Edits to a helical minibinder against endoribonuclease YbeY

A tyrosine near the end of a target helix stands out at this site, with both helices of the starting binder resting against it. The target is endoribonuclease YbeY from Bacillota, and the binder is a 64-residue miniprotein. All structures and effects on binding described here are computed estimates, plausible at best, and none has been measured.

Target sequence: MEIIISSFDDSPVPASVTKVISSVLAMAAEVYQLTPGHEVSVTLADNQYIQELNREYRGKDRPTDVLSFALNEGDEPEILAGPDGIATLLGDIIISLEMAESQAREYGHSLERELAYLTVHGMLHLLGYDHEEAAEKILMRQEEESILSRLDIVRQE

Starting binder: SRHAANLTPGGRQELVEEFGERRLAKFKLLQKARRRERGEGEEDAPSDAEARRMLLEYMAAQAN

Computed backbone of the complex, before any changes:
Amino acid sequence: MEIIISSFDDSPVPASVTKVISSVLAMAAEVYQLTPGHEVSVTLADNQYIQELNREYRGKDRPTDVLSFALNEGDEPEILAGPDGIATLLGDIIISLEMAESQAREYGHSLERELAYLTVHGMLHLLGYDHEEAAEKILMRQEEESILSRLDIVRQE
Amino acid sequence: SRHAANLTPGGRQELVEEFGERRLAKFKLLQKARRRERGEGEEDAPSDAEARRMLLEYMAAQAN
């Protein structure tokens, strides 16, 4: 899977942030068997930028920790052609680094752990998971915990 | 670097609009590839206005 990580304003993304986000997305690609022909984009933002996205495209004028904008419903056939083929574009995950930092302090854990959770949450939304109903919330939390648990196992070894 | 000077409210709004336009471009490329895979021609393509409405509705419908 192709993973694109950038800042909304083209400023550099810290290497530690890129590393944790890439690790989460690589694990998700393995778990859900996403081929190299798939692509996901992650954008690091501040609270003001993500609030403006939320207002403009979701009609909610408030900051949030993560937004996901899917381009593919997940049921569409994979579209991959030779050297000049078009990748399957899953969509965009937008994470407020500002809110992730404040939430990590509030919850008493590392920024890296907070980013791992927000990244897997956003990725599951791109794959078609939802949490509008109670059964969907339970399933989504189980999948999030499965991916995060695998990252803990790799880190311990 | 000009990034700090470009972070006024008007500058952020331009970046938000650019985000939307990049998504529309990607959406149109994906839909074109899907039509080709199904053996369909460009005459089956939605208009630009219809493609924009489809994408905007899709973006508005999602939960966090």
């Amino acid at each position: 899977m192709e993973i694109i990580i950038s800042s909304f304003d083209d400023s550099p993304v810290p290497a530690s942030v890129t590393k944790v986000i890439s690790s989460v997305l690589a694990m998700a690609a393995e778990v859900y068997q996403l081929t190299p022909g798939h692509e996901v984009s992650v954008t690091l933002a501040d609270n003001q930028y993500i609030q403006e996205l939320n207002r403009e495209y979701r009609g909610k004028d408030r900051p949030t920790d993560v937004l996901s904008f899917a381009l593919n419903e997940g049921d569409e056939p994979e579209i991959l052609a030779g050297p000049d083929g078009i990748a399957t574009l899953l969509g965009d995950i937008i994470i407020s680094l500002e809110m992730a930092e404040s939430q990590a302090r509030e919850y008493g854990h590392s920024l890296e752990r907070e980013l791992a959770y927000l990244t897997v949450h956003g990725m599951l939304h791109l794959l078609g998971y939802d949490h509008e109903e109670a059964a969907e919330k339970i399933l989504m939390r189980q999948e999030e915990e499965s991916i995060l648990s695998r990252l803990d196992i790799v880190r311990q070894e | 670097s000009r990034h700090a000077a470009n972070l006024t409210p008007g500058g952020r709004q331009e970046l938000v609009e650019e985000f939307g336009e990049r998504r529309l471009a990607k959406f149109k490329l994906l839909q074109k590839a899907r039509r080709r895979e199904r053996g369909e021609g460009e005459e089956d393509a939605p208009s630009d206005a219809e493609a924009r409405r489809m994408l905007l509705e899709y973006m508005a419908a999602q939960a966090n």

The binder's first helix runs from the target helix bearing that tyrosine, Tyr57, across strand residues Phe69 and Asp92 to loop residue Leu71. Its second helix also meets Tyr57 and Leu71, and its C-terminal tail reaches target Arg58 and His131. Each mutant is made from, and compared with, the incumbent, meaning the best design so far. Edited positions always belong to the binder.

1. The first mutant combines Phe27Ala and Ala63Val. Phe27, in the first helix, lies against target Leu71, while Ala63, in the tail, only grazes target Arg58, His125, Asp130 and Glu132. Computed binding goes down sharply, and the mutant has no reliable placement on the target. Lost cover over Leu71 or a bulkier tail could be responsible, and this pairing cannot separate them.

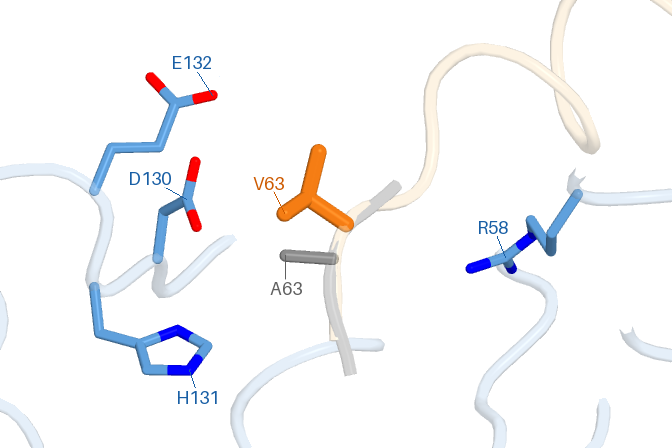
Ala63Val near target Arg58, Asp130, His131 and Glu132, with the old side chain gray, the new one orange and target residues blue. These views use one predicted model apiece and draw its polar contacts as dashes; the text counts only contacts that most of the models share.

2. Lys26Trp replaces a first-helix lysine that touches target Leu71 and Leu89 and forms a salt bridge with Asp92. The predicted effect is strongly negative, leaving the arrangement of the complex uncertain. Lysine offers a slim hydrocarbon stem to the leucines and a positive tip to the aspartate, and a rigid, neutral indole probably cannot do both jobs.

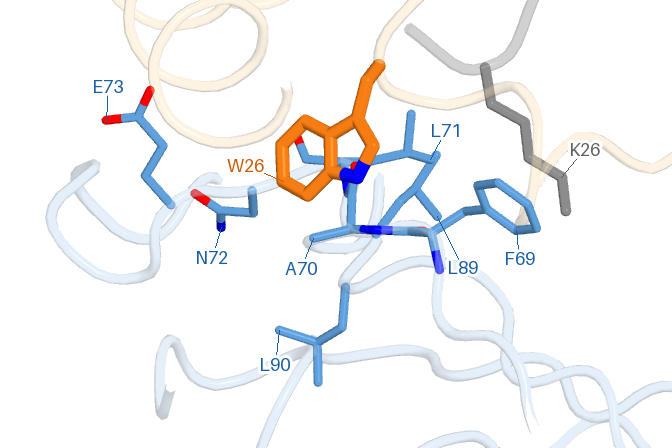
Lys26Trp, overlaid on the incumbent's pose, with target Phe69, Leu71 and Leu89.

3. Ala33Pro falls late in the first helix, where the alanine contacts target Ile79. A large drop in computed binding follows, with no dependable docked structure. Proline lacks the amide hydrogen used in helical hydrogen bonding, so distortion of the helix is a likely cause.

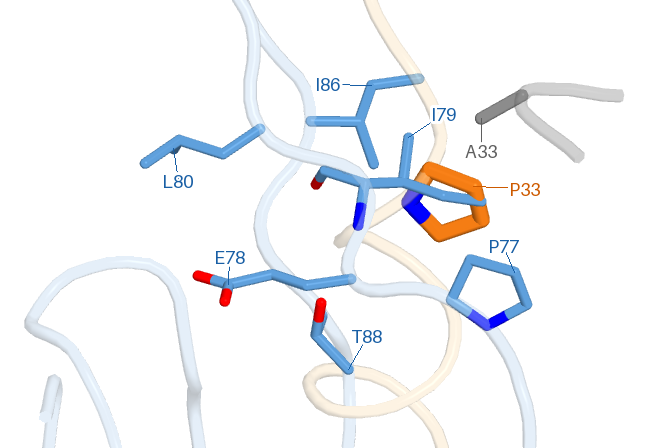
Ala33Pro, overlaid on the incumbent's pose, with target Glu78, Ile79 and Leu80.

4. Val16His alters a first-helix residue nestled among target Tyr49, Glu52, Leu53, Glu56 and Tyr57, with a backbone hydrogen bond to Tyr57. Here the predicted effect is heavily negative, and the binder's position becomes doubtful. The surrounding side chains appear to suit a compact hydrophobic group better than a larger, polar imidazole.

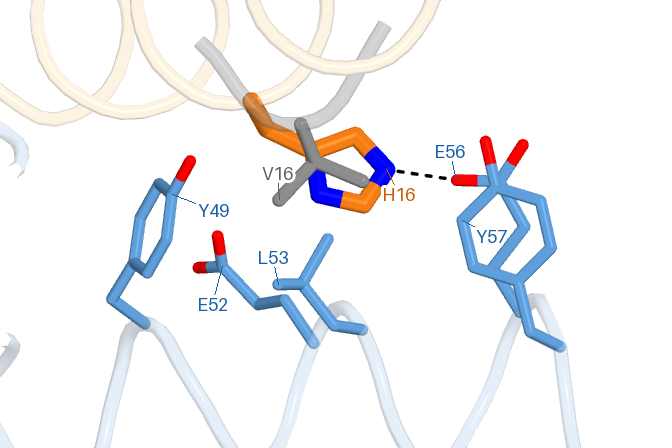
Val16His among target Tyr49, Glu52, Leu53, Glu56 and Tyr57.

5. Asn64Leu changes the binder's last residue, which hydrogen bonds to target Arg58 through its side chain and to His131 through its backbone. Computed binding goes down. The leucine keeps no consistent contact with the target, which suggests that the polar amide helps tether the tail.

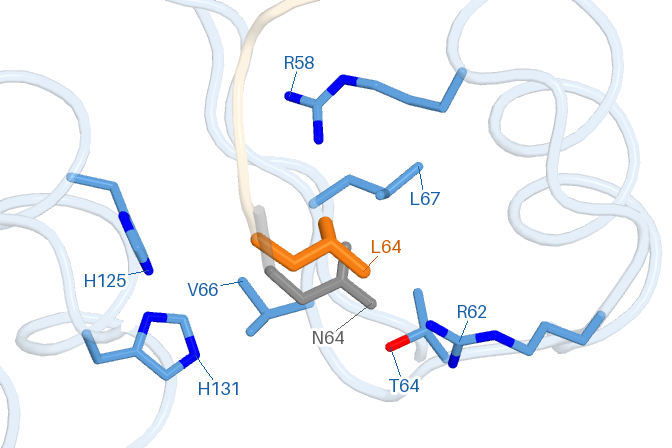
Asn64Leu near target Arg58, Val66, Leu67, His125 and His131.

6. In the second helix, Tyr58Leu replaces an aromatic residue lying against target Ala70, Leu71 and Glu73. The predicted effect is positive, and this mutant becomes the incumbent. Leu58 retains Leu71 and Glu73 but gives up Ala70. No added contact explains the gain, although leucine may fit this loop more easily and generally favors a helix more than tyrosine does.

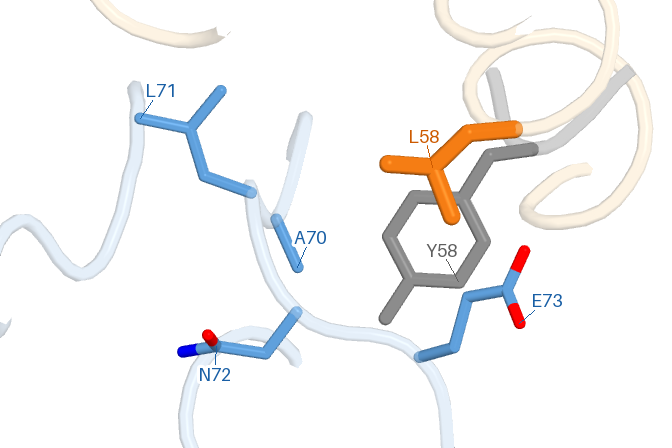
Tyr58Leu beside target Ala70, Leu71, Asn72 and Glu73.

7. Arg34Trp is paired with Ala63Tyr. In the incumbent, Arg34 of the first helix hydrogen bonds to target Asn72 and touches Leu80, and Ala63 just brushes target Arg58. Computed binding goes down steeply, and no trustworthy complex emerges. Either large ring could be at fault, by displacing a polar contact at position 34 or by crowding the tail.

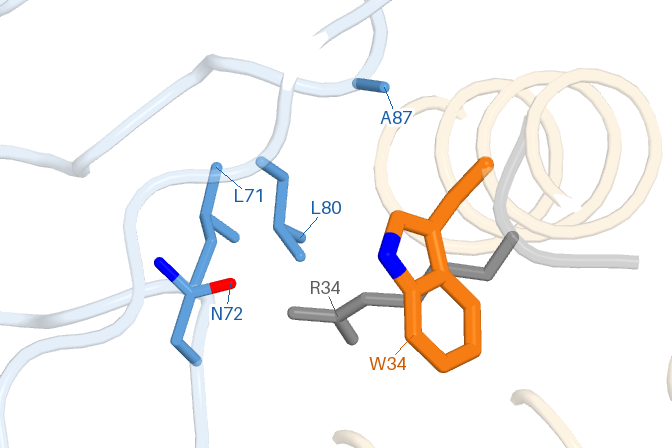
Arg34Trp, overlaid on the incumbent's pose, with target Leu71, Asn72, Leu80 and Ala87.

8. Leu29Arg puts a positive charge at a first-helix position that has no persistent contact with the target. The predicted effect is negative. Arg29 reaches target Leu89, and binder Lys26 gains a hydrogen bond to Ser41. However, binder Val16 loses its backbone hydrogen bond to Tyr57, and binder Arg23 leaves Leu71. In this background, the new contacts apparently do not repay the adjustments along the helix.

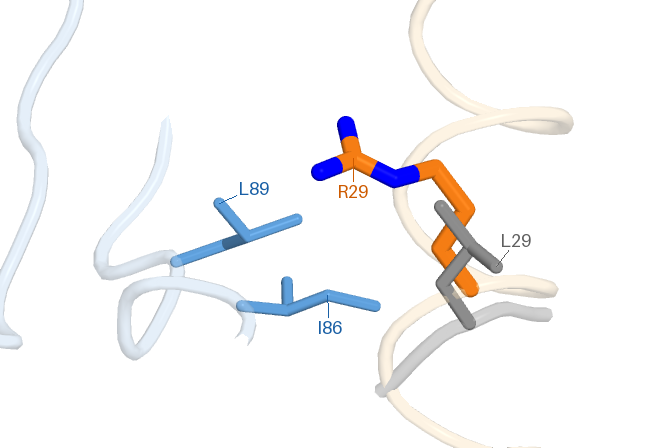
Leu29Arg near target Ile86 and Leu89.

9. Ala63Val is now made alone, at the tail position that lightly touches target Arg58. Computed binding goes down by a wide margin, and the binder cannot be placed with confidence. This edit could therefore account for the result of mutant 1, leaving the role of Phe27 unresolved. So faint a contact does not explain the loss, but the tail may need the small size or backbone preferences of alanine.

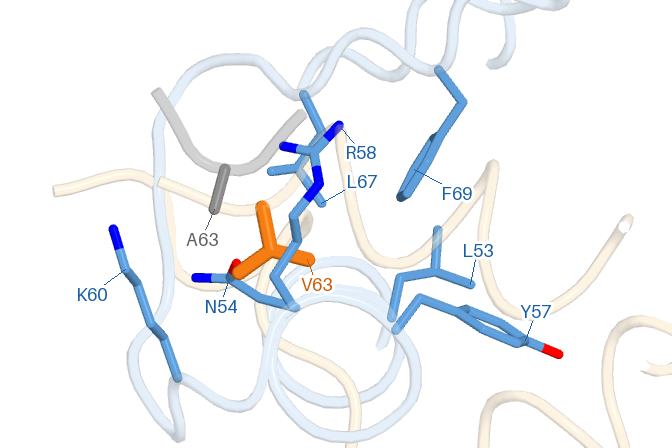
Ala63Val, overlaid on the incumbent's pose, with target Tyr57, Arg58, Leu67 and Phe69.

10. Leu15Val shortens a first-helix side chain that rests against target Phe8. The result is a negative predicted effect. Val15 touches target Tyr49 instead, while target Tyr57 loses both its hydrogen bond to the Val16 backbone and its contact with binder Leu56. Valine probably lacks the reach for Phe8, and its branching close to the backbone is less suited to a helix.

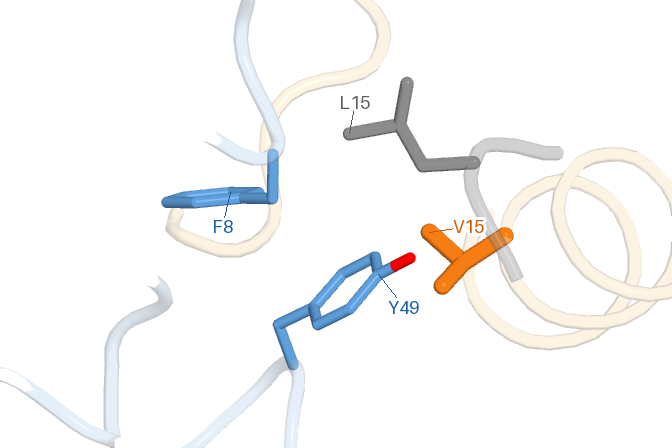
Leu15Val with target Phe8 and Tyr49.

11. Arg23Val removes a first-helix arginine that hydrogen bonds to the backbone of target Phe69 and Ala70, lies against Phe69, Leu71 and Asp92, and forms a salt bridge with Asp92. Computed binding goes up, making this mutant the incumbent. Val23 only skims Leu71 and Asp92. Binder Lys26 gains a hydrogen bond to target Ser41, but Val16 loses its contacts with target Glu56 and Tyr57, and binder Phe19 also leaves Tyr57. These changes do not readily explain the gain. Possibly the arginine was costly to bury, with Lys26 already available to pair with Asp92.

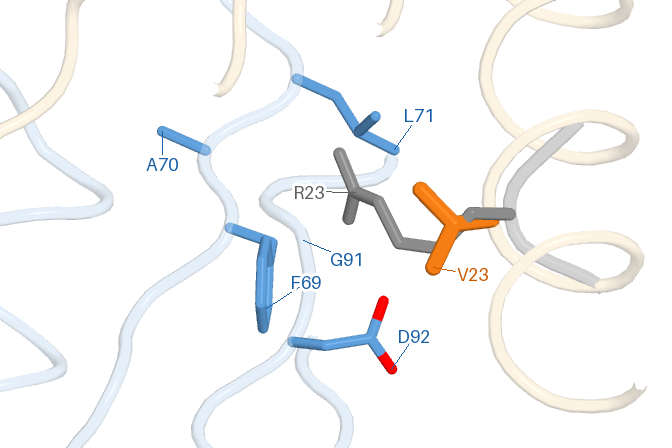
Arg23Val near target Phe69, Ala70, Leu71 and Asp92.

12. Met59Trp enlarges a second-helix residue that contacts target Tyr57 and Phe69 and hydrogen bonds through its backbone to Arg58. Computed binding is essentially unchanged, so the incumbent stands. Trp59 keeps those contacts and adds a hydrogen bond to the target Ala70 backbone, while binder Gln62 loses its own hold on Ala70. Binder Arg2 and His3 also pick up target Asp9, and Val16 regains Glu56. The gains and losses seem to cancel.

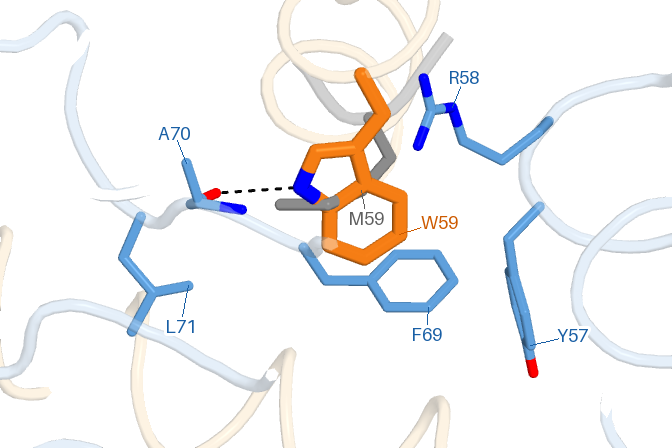
Met59Trp with target Tyr57, Arg58, Phe69 and Ala70.

13. Arg34Ala comes together with Ala63Pro. Arg34 hydrogen bonds to target Asn72, and Ala63 sits loosely by target Arg58, His125 and the Asp130 to Glu132 loop. The predicted effect is strongly negative. The binder shifts on the target, neither new residue holds a lasting contact, and binder Val16 loses target Glu52. A restricted tail backbone would fit the earlier results at position 63, but the missing arginine may also contribute.

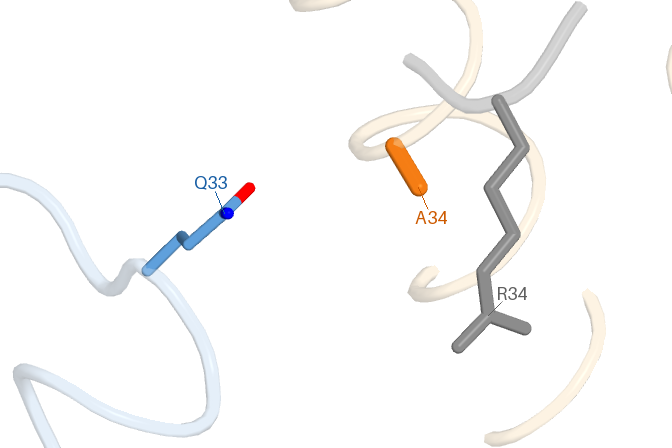
Arg34Ala near target Gln33, with the previous binder overlaid on the mutant's pose.

14. Phe19Met substitutes a flexible chain for a first-helix ring that touches target Leu53, Phe69, Asp92 and Ile94. The predicted effect is neutral, and the edit is not kept. Met19 contacts Thr43 and Leu53. Elsewhere, binder Val23 meets target Phe69, and binder Asn64 adds hydrogen bonds to Asn54 and Thr64. This largely hydrophobic patch seems to accept either side chain, perhaps because other residues compensate.

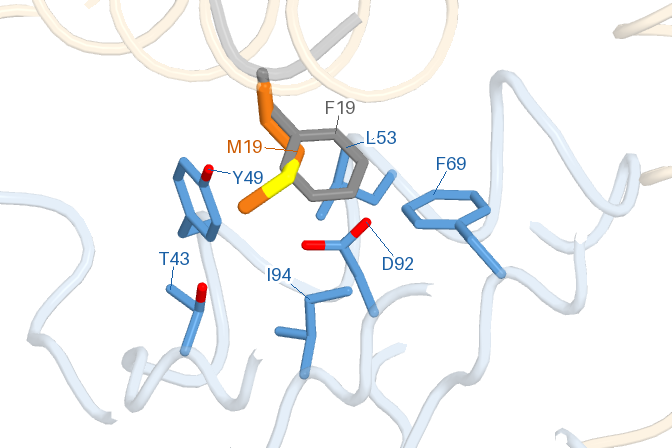
Phe19Met among target Thr43, Leu53, Phe69, Asp92 and Ile94.

15. Asn6Thr lies in the binder's N-terminal loop, where the asparagine makes only glancing contact with target Phe8 and Asp9. Computed binding stays level, and the incumbent remains. Thr6 has no regular partner on the target, consistent with a peripheral position that contributes little.

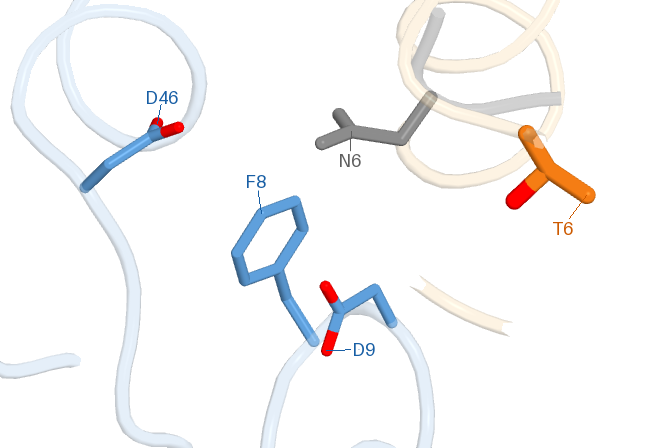
Asn6Thr near target Phe8, Asp9 and Asp46.

16. Gly20Phe and Leu29Arg are combined in the first helix. In the incumbent, Gly20 is in marginal contact with target Tyr57, as Leu29 is with Leu89. Computed binding goes up, and both edits pass into the new incumbent. Phe20 now lies against Tyr57 and Arg29 against Leu89. In the tail, Gln62 gains target Phe69, while Asn64 gains Leu67 and a hydrogen bond to the Ser68 backbone. Aromatic packing in place of a helix-weakening glycine is an attractive explanation, since Leu29Arg alone was unfavorable in mutant 8. That background still had Arg23, however, so neither edit can be given sole credit.

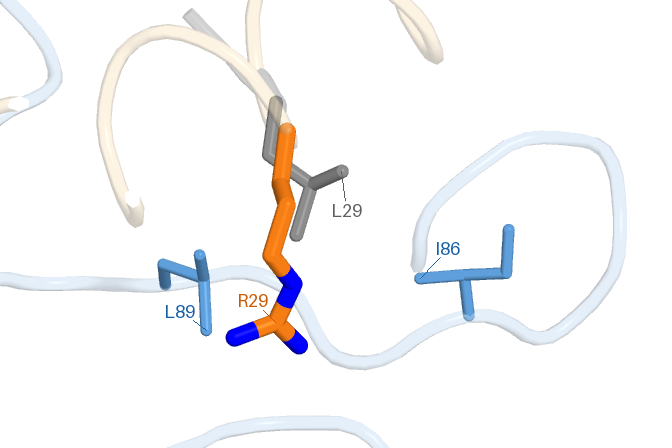
Leu29Arg beside target Ile86 and Leu89.

17. Val23Met is joined by Ala60Arg. Val23 sits at the fringe of target Leu71 and Asp92, and Ala60, in the second helix, shares a backbone hydrogen bond with target Tyr57. Computed binding shows no clear change, so neither edit is retained. Met23 makes fuller contact with Leu71 and Asp92. Arg60 lies against Tyr57 and forms both a salt bridge and a hydrogen bond with Glu56, the latter to its backbone. Meanwhile, binder Ala4 loses target Phe8 and Asp9, and binder Arg12 loses its salt bridge with Asp46, which may offset the additions.

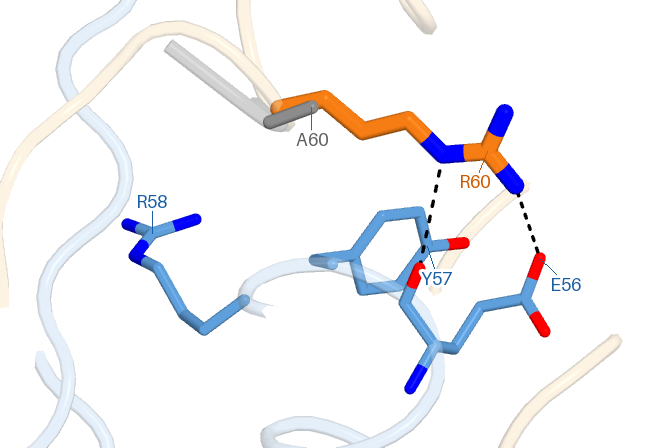
Ala60Arg with target Glu56, Tyr57 and Arg58.

The best design overall is mutant 16, carrying Gly20Phe, Arg23Val, Leu29Arg and Tyr58Leu. Its predicted binding is far better than that of the starting binder, and its interface is modelled with confidence.

Final binder: SRHAANLTPGGRQELVEEFFERVLAKFKRLQKARRRERGEGEEDAPSDAEARRMLLELMAAQAN

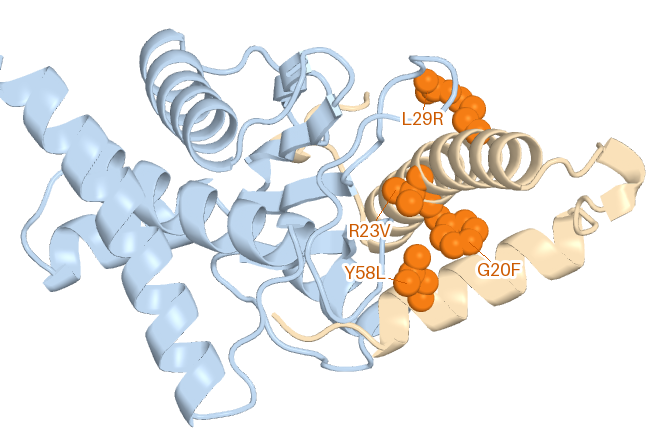
The final complex, with the target pale blue, the binder pale orange and side chains that differ from the start shown as orange spheres.

For this target, the predictions favor a hydrophobic face on the binder's first helix. Position 15 suits leucine, which reaches target Phe8, and position 16 suits a compact nonpolar residue against Tyr49 and Leu53. Position 19 accepts phenylalanine or methionine over Leu53. Target Tyr57 is covered by binder Phe20, Leu56 and Met59, with tryptophan tolerated at 59. Target Leu71 is enclosed by binder Phe27, Leu30 and Leu58, with leucine preferred to tyrosine at 58. At position 23, an uncharged valine is preferred to arginine despite making fewer contacts.

The favored polar groups are binder Lys26, paired with target Asp92, and binder Asn64, hydrogen bonded near target Arg58. The best model also links binder Arg12 to target Asp46 and Gln48, and binder Arg34 to Asn72, although neither arginine is tested alone. Arg29 is supported only alongside Phe20 and Val23.

The predictions argue against histidine at 16, tryptophan at 26, proline within the first helix, valine at 15 and leucine at 64. They favor keeping alanine at 63, since every mutant with a larger residue there has much weaker computed binding.